Mutating a nanobody against a PIN-family toxin

The target is a putative bacterial toxin-antitoxin system toxin component of the PIN family: MKKKLKKQGNSKIVKVVIDTNVLVSGLLTPNGNSAKIISLLLNEKIKILYDNRILEEYKEVLSRDRFGFNYEYIDALIEFIKQDGIFILAEPIADRIKDENDKKFLEVARSGDAKYLITGNKAHFPEEKIIVNPTGFLESL

The starting binder is a 114-residue nanobody: QVQLQESGGGLVQAGGSLRLSCAASGSISNLRLMGWYRQAPGKQREFVAISWEPYTKYAGSVKGRFTISRDNAKNTVYLQMNSLEPEDTAVYYCNVFYGGTDYWGQGTQVTVSA

Folding the sequences together gives this model.
């Protein structure tokens, strides 16, 4: 899919990493803060950083039967991220975190110099100023 | 609950055009995810187009001929269908994805004669 709009002016677009639970919440709760973040992404007001591990987790989690999400919308979101987002070759981190699978988000955030890692579950990550929940992210704008 | 009302189907000659409409109502606000699907006799329902504003996506078989658009003030999505072919004959269904749930209209028949 081609982008419909070109970025204009000299604005510095905020680069973010988005934890999968934020995408899940945004699809489940259409007027919530996570849904607003997805809207910002689709309107090219923020740039998402990703790698292949993150994309594969997005596909896997969003496709789970218990959510009942429509595959066409999941495919659309993944294709938009691939076309508009920034692919990062992430370096491993030594940090100890509760869930090893969450390391990839922090690795991409650090390697890509993300301003924020947006997560519904801050407790799974080290205490850092870049780690914010959806409410905290929206308040930073 | 979301309620969907479709209109605009009918009989048209090959090469002609039709415009389908689908108005959404109910306990909704800020609809973002709307689309069109179709089902020909004896076939499974298939994807035609979605709008996740400003993003749109089309099935390969209709790209360039069909255009999805919307009027957010009316919570209405449209499907402009040009250069229609007999293979486009189907019942066309409006879809809204809202609150983690798919909502579907009752369908409108489109018949394209040779």
């Amino acid at each position: 899919m081609k982008k419909k709009l070109k970025k204009q002016g000299n604005s510095k677009i905020v680069k973010v990493v988005i934890d999968t639970n934020v995408l899940v919440s945004g699809l489940l709760t259409p007027n919530g803060n996570s849904a607003k973040i997805i809207s910002l992404l689709l309107n090219e007001k923020i740039k998402i950083l990703y790698d292949n591990r993150i994309l594969e987790e997005y596909k896997e989690v969003l496709s789970r039967d218990r959510f009942g999400f429509n595959y066409e919308y999941i495919d659309a979101l993944i294709e938009f991220i691939k076309q508009d987002g920034i692919f990062i070759l992430a370096e491993p981190i030594a940090d100890r975190i509760k869930d090893e699978n969450d390391k990839k988000f922090l690795e991409v955030a650090r390697s890509g110099d993300a301003k924020y890692l947006i997560t519904g579950n801050k407790a799974h990550f080290p205490e850092e100023k870049i780690i914010v929940n959806p409410t905290g992210f929206l308040e930073s704008l | 609950q979301v309620q969907l009302q479709e209109s605009g189907g009918g009989l048209v000659q090959a090469g002609g055009s039709l415009r389908l409409s689908c108005a959404a109502s109910g306990s909704i606000s800020n609809l973002r995810l709307m689309g069109w699907y179709r089902q020909a006799p004896g076939k499974q329902r298939e994807f035609v187009a979605i709008s996740w504003e400003p993003y749109t996506k089309y099935a390969g078989s209709v790209k360039g001929r069909f255009t999805i658009s919307r009027d957010n003030a009316k919570n209405t999505v449209y499907l402009q269908m040009n250069s229609l072919e007999p293979e486009d004959t189907a019942v066309y269904y409006c879809n809204v994805f809202y609150g983690g749930t798919d909502y579907w209209g009752q369908g409108t028949q489109v018949t394209v004669s040779a």

The site on the target combines a hydrophobic helical surface (L27, I38, L42, Y73, A76, L77, F80), nearby acidic residues (E72, D75, E79) and loops carrying P30, N31 and G68 to N70. At the start, the binder's CDR2 lies against the helices, CDR3 meets the loops, CDR1 touches N31 and Y73, and framework residues Y37 and F47 rest on E72. Numbering is sequential along each chain, without an antibody scheme.

All structures and effects here come from comparing computed models of the interface, with nothing measured. Every mutation is in the binder, and each variant is made from and compared with the incumbent, the best design so far.

1. What does E53L/G99A do to the starting design? Computed binding goes up sharply, and the variant becomes the incumbent. In CDR3, G99 only grazes the target, whereas the methyl group of A99 packs against target P30. In CDR2, L53 is as loosely in touch with target L42 and N43 as the glutamate is. Added nonpolar contact and the removal of a charge beside L42 may both help, but their shares cannot be separated.

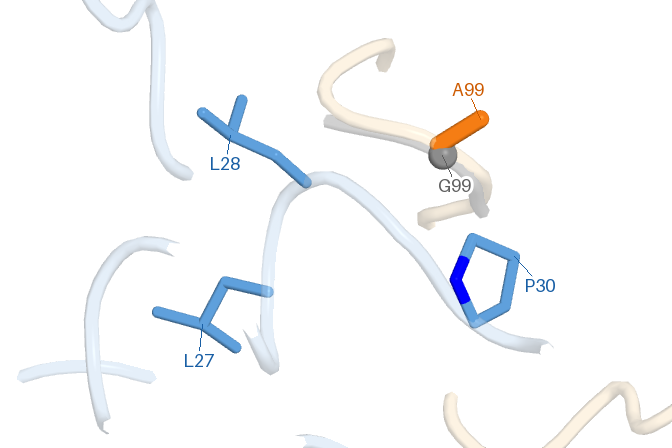
G99A beside target L27, L28 and P30, with the old side chain in gray, the new one in orange and target residues in blue. Only one of the repeated predictions is pictured each time, with dashes for its possible hydrogen bonds; the text counts only contacts that most of the models share.

2. How does S29A/W52L fare? It is predicted to bind far worse and is dropped. In the incumbent, S29 of CDR1 hydrogen-bonds to target N31, and W52 of CDR2 spreads over target L27, I38, L42, Y73 and L77. Alanine lacks the hydroxyl and leucine covers less surface. The variant has no reliable modelled pose, however, so neither change can be singled out.

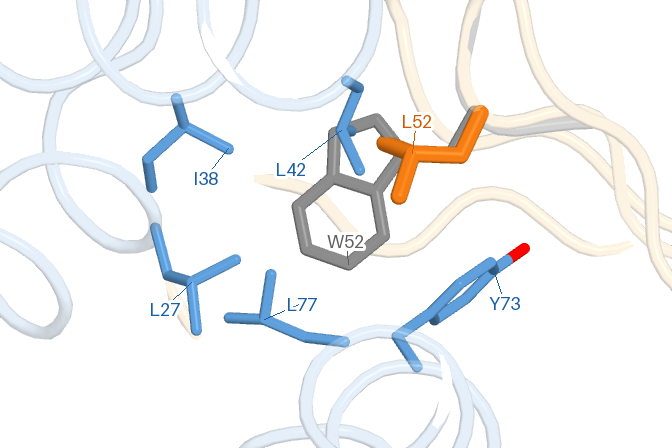
W52L near target L27, I38, L42, Y73 and L77, with the variant laid onto the earlier design's pose.

3. What happens with F97N/D102N in CDR3? Predicted affinity is lower, and the incumbent stays. F97 lies against target L27, F69, N70 and Y73; N97 keeps Y73 and hydrogen-bonds to the backbone of G68. N102 also reaches that backbone and retains the aspartate's hydrogen bond to N70. Binder G100 loses its backbone bond to target L27. In this setting, the added polar contacts apparently do not make up for the ring's packing.

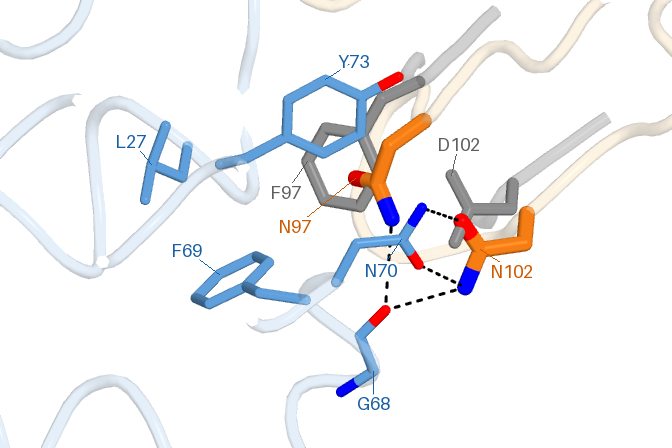
F97N/D102N with target L27, G68, F69, N70 and Y73.

4. And R32I/W52L? The modelled interface improves, and both mutations are carried forward. In CDR1, R32 hydrogen-bonds to the backbone of target P30 and leans on S39, while I32 packs on I38. L52 sits against target L42, A76 and L77, and binder L53 now packs on S39. Since W52L also appears in variant 2, its effect seems to depend on its company. Plausibly, I32 covers hydrophobic surface at I38 that the tryptophan vacates.

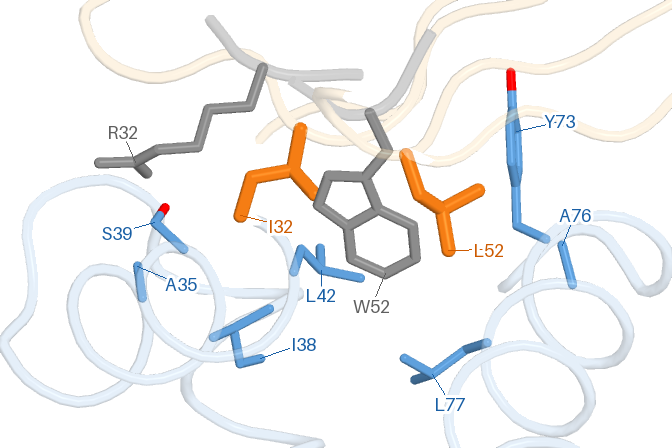
R32I/W52L among target I38, S39, L42, Y73, A76 and L77.

5. What follows from I32L/K57S? The pair is expected to reduce affinity greatly and is discarded. L32 still packs on target I38. The clearer change is in CDR2, where K57 forms salt bridges with target D75 and E79 and packs on A76 and E79, while S57 hardly reaches A76. Losing a long, positive side chain beside this acidic patch is the likelier cause, though the altered shape at 32 may contribute.

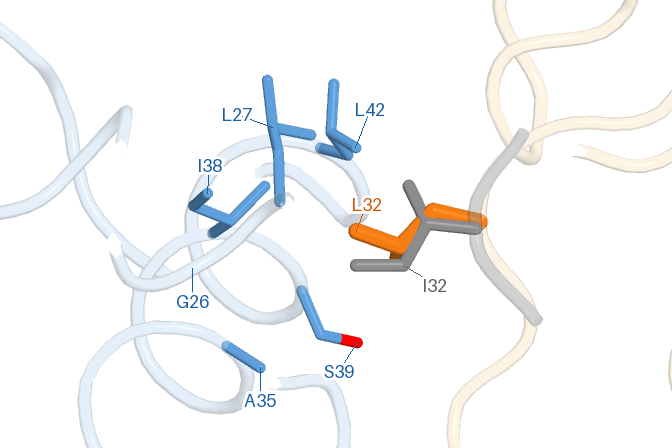
I32L near target L27, A35, I38, S39 and L42.

6. Where does L33F/P54S lead? This variant is predicted to bind better and takes over as incumbent. In CDR1, F33 keeps the leucine's contacts with target L27 and Y73 and extends to L42. In CDR2, proline's packing on target L42 and N43 gives way to a hydrogen bond from S54 to the L42 backbone, while binder L53 picks up N43. The larger ring probably fills the hydrophobic surface more fully, and serine offers a donor that proline lacks. Either or both could account for the gain.

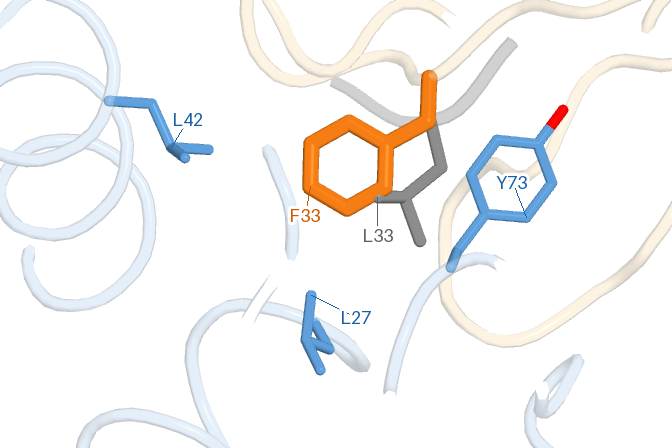
L33F with target L27, L42 and Y73.

7. What is the effect of G35Y/D102T? Computed binding goes down steeply, so the incumbent stands. G35, at the end of CDR1, hydrogen-bonds through its backbone to target Y73. Y35 instead packs on Y73 and bonds to N70, while binder L52 and N95 lose their packing on Y73, which suggests crowding. T102 gives up the aspartate's hydrogen bond to target N70 and merely brushes G68.

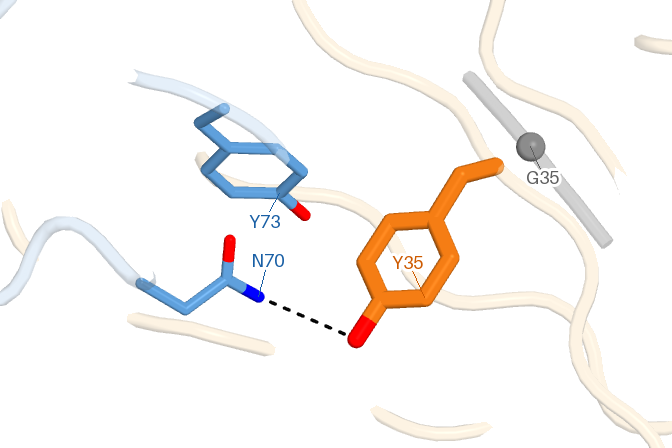
G35Y beside target N70 and Y73.

8. How does the complex respond to F33V/I50W? Predicted affinity is much lower, and the variant is set aside. In the incumbent, F33 covers target L27, L42 and Y73, and I50 of CDR2 fits against E72 and Y73. Valine could leave a gap and tryptophan could be too bulky, but the model finds no dependable pose in which to check either idea.

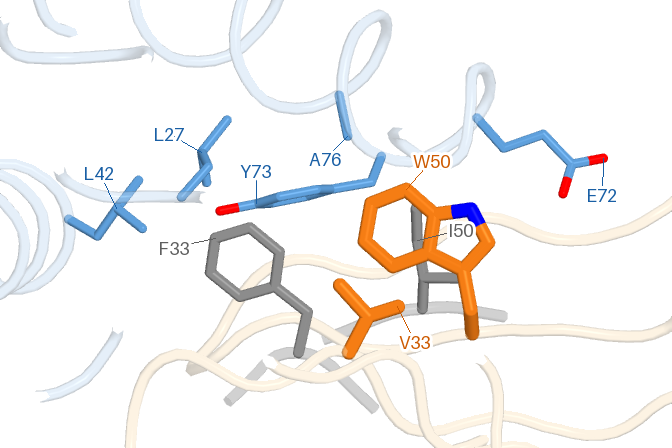
F33V/I50W with target L27, L42, E72, Y73 and A76.

9. What about S54T/Y55S in CDR2? Computed binding is essentially unchanged, and the incumbent is retained. T54 makes the same hydrogen bond as serine to the backbone of target L42. Y55 packs on target A76 and F80, and S55 keeps F80, while binder K57 loses its hold on E79. A hydroxyl at 54 may be enough, and the ring at 55 looks dispensable in this pairing.

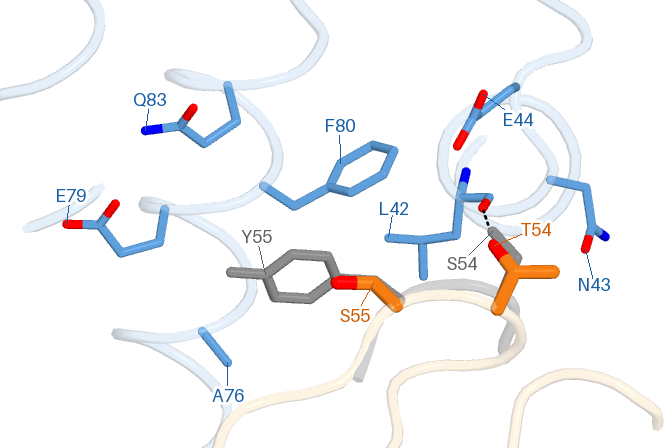
S54T/Y55S near target L42, N43, A76, E79 and F80.

10. What comes of L31K/Y55I? The modelled interface deteriorates badly, and neither mutation is kept. L31 in CDR1 packs on target A35 and I38, whereas K31 finds no stable partner. I55 leaves target A76 and touches E79, F80 and Q83, and binder K57 switches its salt bridge from E79 to D75. Given the tolerance at 55 in variant 9, placing a charge by a nonpolar patch at 31 is the stronger suspect.

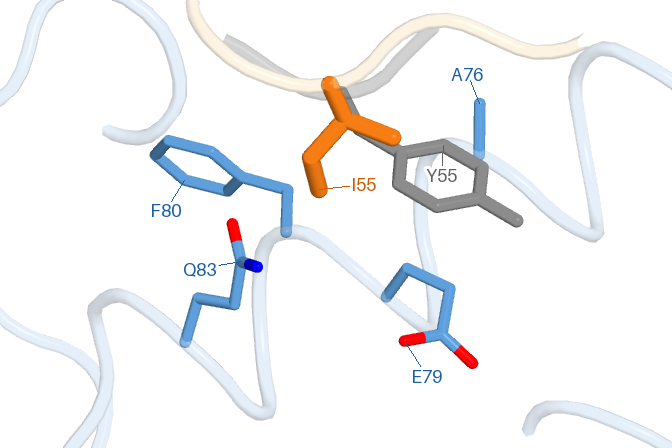
Y55I with target A76, E79, F80 and Q83, with the old binder laid onto the new pose.

11. How does L53G/S54K compare? It is predicted to bind worse and is not adopted. L53 packs on target S39, L42 and N43, most of which glycine gives up. K54 bonds backbone to backbone with target L42 and packs on N43, but brings its positive charge close to target K45. Lost packing and charge repulsion are both reasonable explanations.

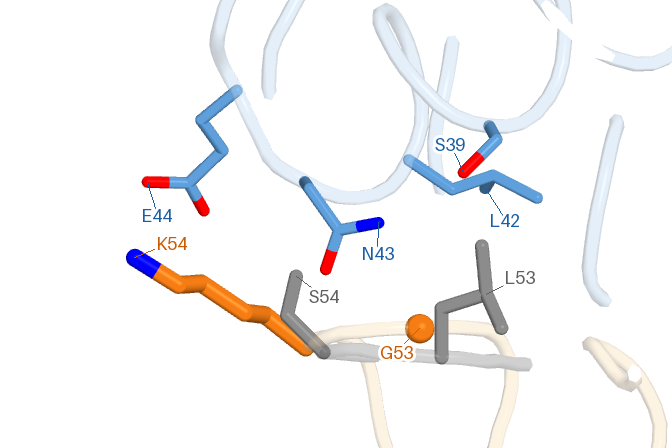
L53G/S54K beside target S39, L42, N43 and E44.

12. What do the threonines of L53T/F97T bring? They are expected to reduce affinity, leaving the incumbent in place. T53 only skims target L42 and N43, where leucine packs. T97 keeps target Y73 but loses the ring's contacts with F69 and N70, and the hydrogen bonds from binder G100 and D102 to the target disappear. Threonine seems too short to replace the lost packing, and it adds no hydrogen bond at either position.

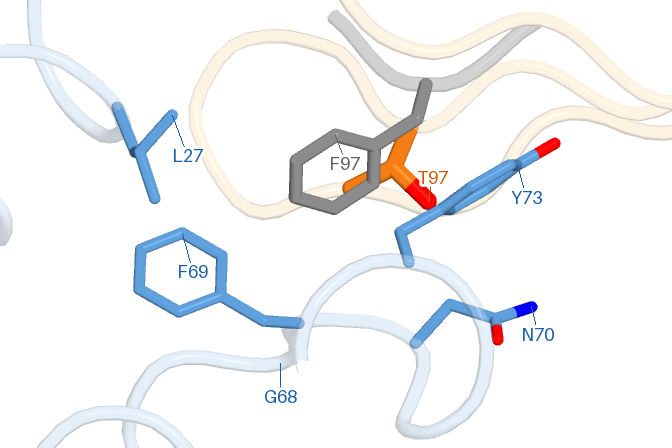
F97T with target L27, G68, F69, N70 and Y73.

13. What results from F33L/F97D? Computed binding drops a long way, and the variant is rejected. Back to leucine, position 33 holds target Y73 but loses L27 and L42. D97 packs on target N70 and Y73 and hydrogen-bonds to the N70 backbone, but no longer touches F69. Shrinking both rings probably leaves hydrophobic surface poorly covered, and a partly buried carboxylate may add to the cost.

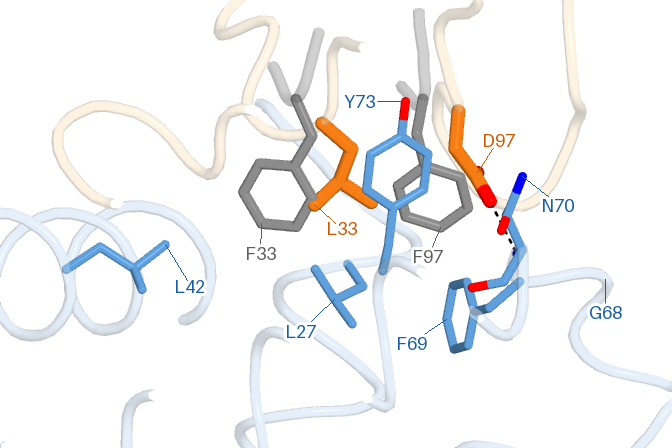
F33L/F97D among target L27, L42, G68, F69, N70 and Y73.

14. What does F97N/D102N do on the present incumbent? Predicted affinity is higher, and the pair is carried forward. N97 keeps the ring's contacts with target F69 and Y73 and hydrogen-bonds to N70 and the G68 backbone. N102 preserves the bond to target N70. Binder F33 now reaches target F69 and I74, and binder Y37 bonds to E72. The G100 backbone bond is lost just as in variant 3, so it cannot explain the opposite outcomes. A likely difference is that F33, absent then, supplies aromatic packing and frees position 97 for polar contacts.

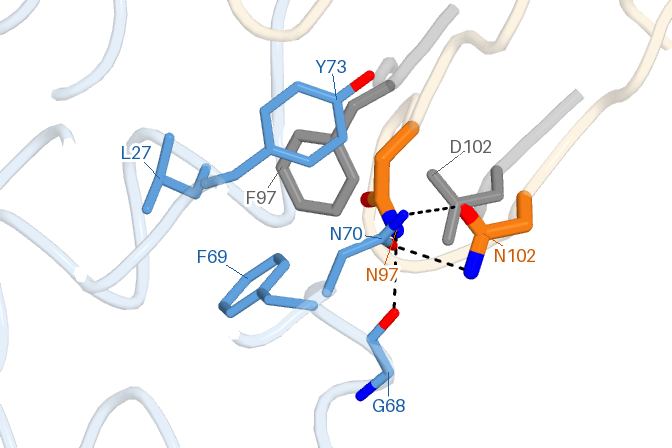
F97N/D102N next to target L27, G68, F69, N70 and Y73.

15. What happens with F33V/S54L? The modelled interface deteriorates, and the incumbent remains. V33 retains target Y73 but falls short of L27, F69 and I74. L54 packs on target N43 in place of serine's hydrogen bond to the L42 backbone. Binder G35 and N95 also lose their backbone bonds to Y73, suggesting a looser fit around that tyrosine.

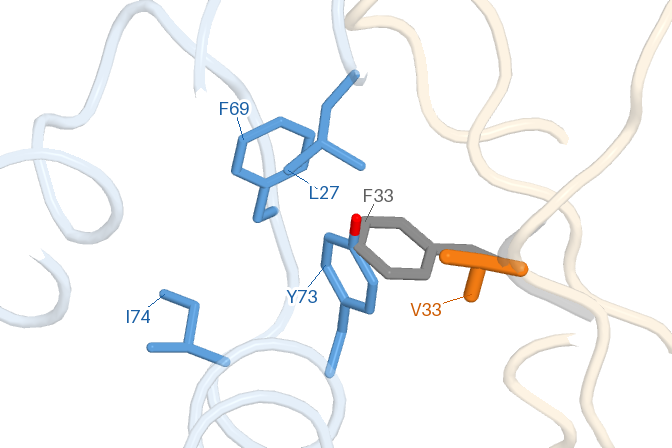
F33V with target L27, F69, Y73 and I74.

16. How does F33P/L53F turn out? It is predicted to bind much worse and is discarded. P33 touches target Y73 without the ring's reach to L27, F69 and I74. F53 keeps target N43 but loses S39 and L42, and binder I32 moves from I38 to P30. Proline may distort CDR1 as well as underfill the site, and phenylalanine may fit less well than leucine at 53.

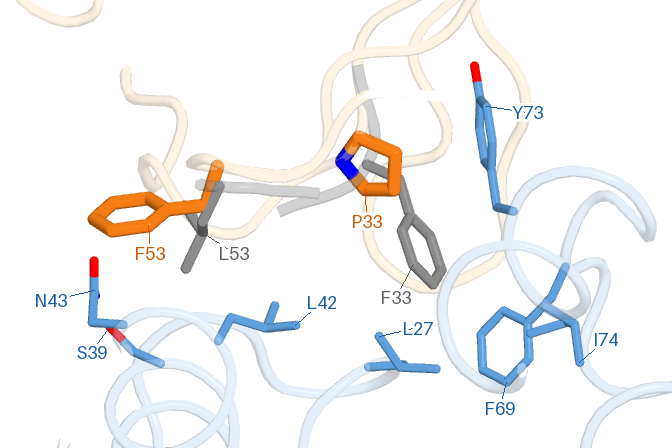
F33P/L53F near target L27, S39, L42, N43, F69, Y73 and I74.

The best design overall is variant 14, which carries R32I/L33F/W52L/E53L/P54S/F97N/G99A/D102N. It has a confidently modelled interface and is predicted to bind far better than the starting design.

Its sequence is: QVQLQESGGGLVQAGGSLRLSCAASGSISNLIFMGWYRQAPGKQREFVAISLLSYTKYAGSVKGRFTISRDNAKNTVYLQMNSLEPEDTAVYYCNVNYAGTNYWGQGTQVTVSA

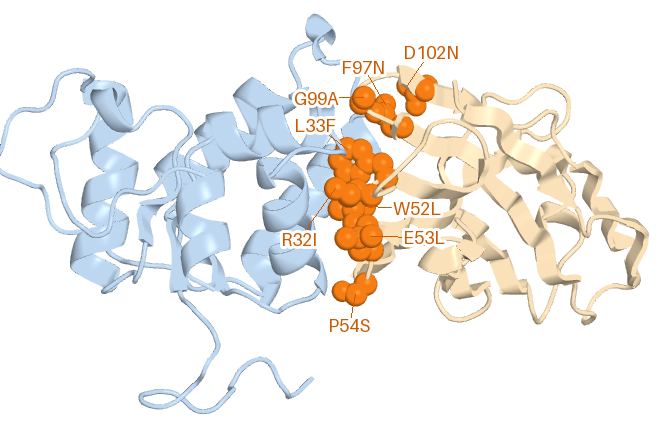
The whole final complex, with the target in pale blue, the binder in pale orange and the side chains that differ from the start as orange spheres.

What does this target want from a binder? Because mutations come in pairs, preferences at single positions are inferences. The predictions favor a close hydrophobic fit around target Y73 and the neighboring helices: an aromatic ring at binder position 33, aliphatic side chains at 32, 50, 52 and 53, and glycine at 35 to leave Y73 room. Toward the edges, they favor alanine at 99 against target P30, a small hydroxyl side chain at 54 for the L42 backbone, and lysine at 57 facing E79. Asparagines at 97 and 102 suit the target's G68 to N70 loop, apparently only once packing such as that of F33 is in place.

The predictions argue against shrinking binder position 33, shortening 53 or 57, adding bulk at 35 or 50, and placing lysine at 31 or 54 or aspartate at 97. They also favor judging each mutation among its neighbors, since the same change can lower computed binding in one design and raise it in another.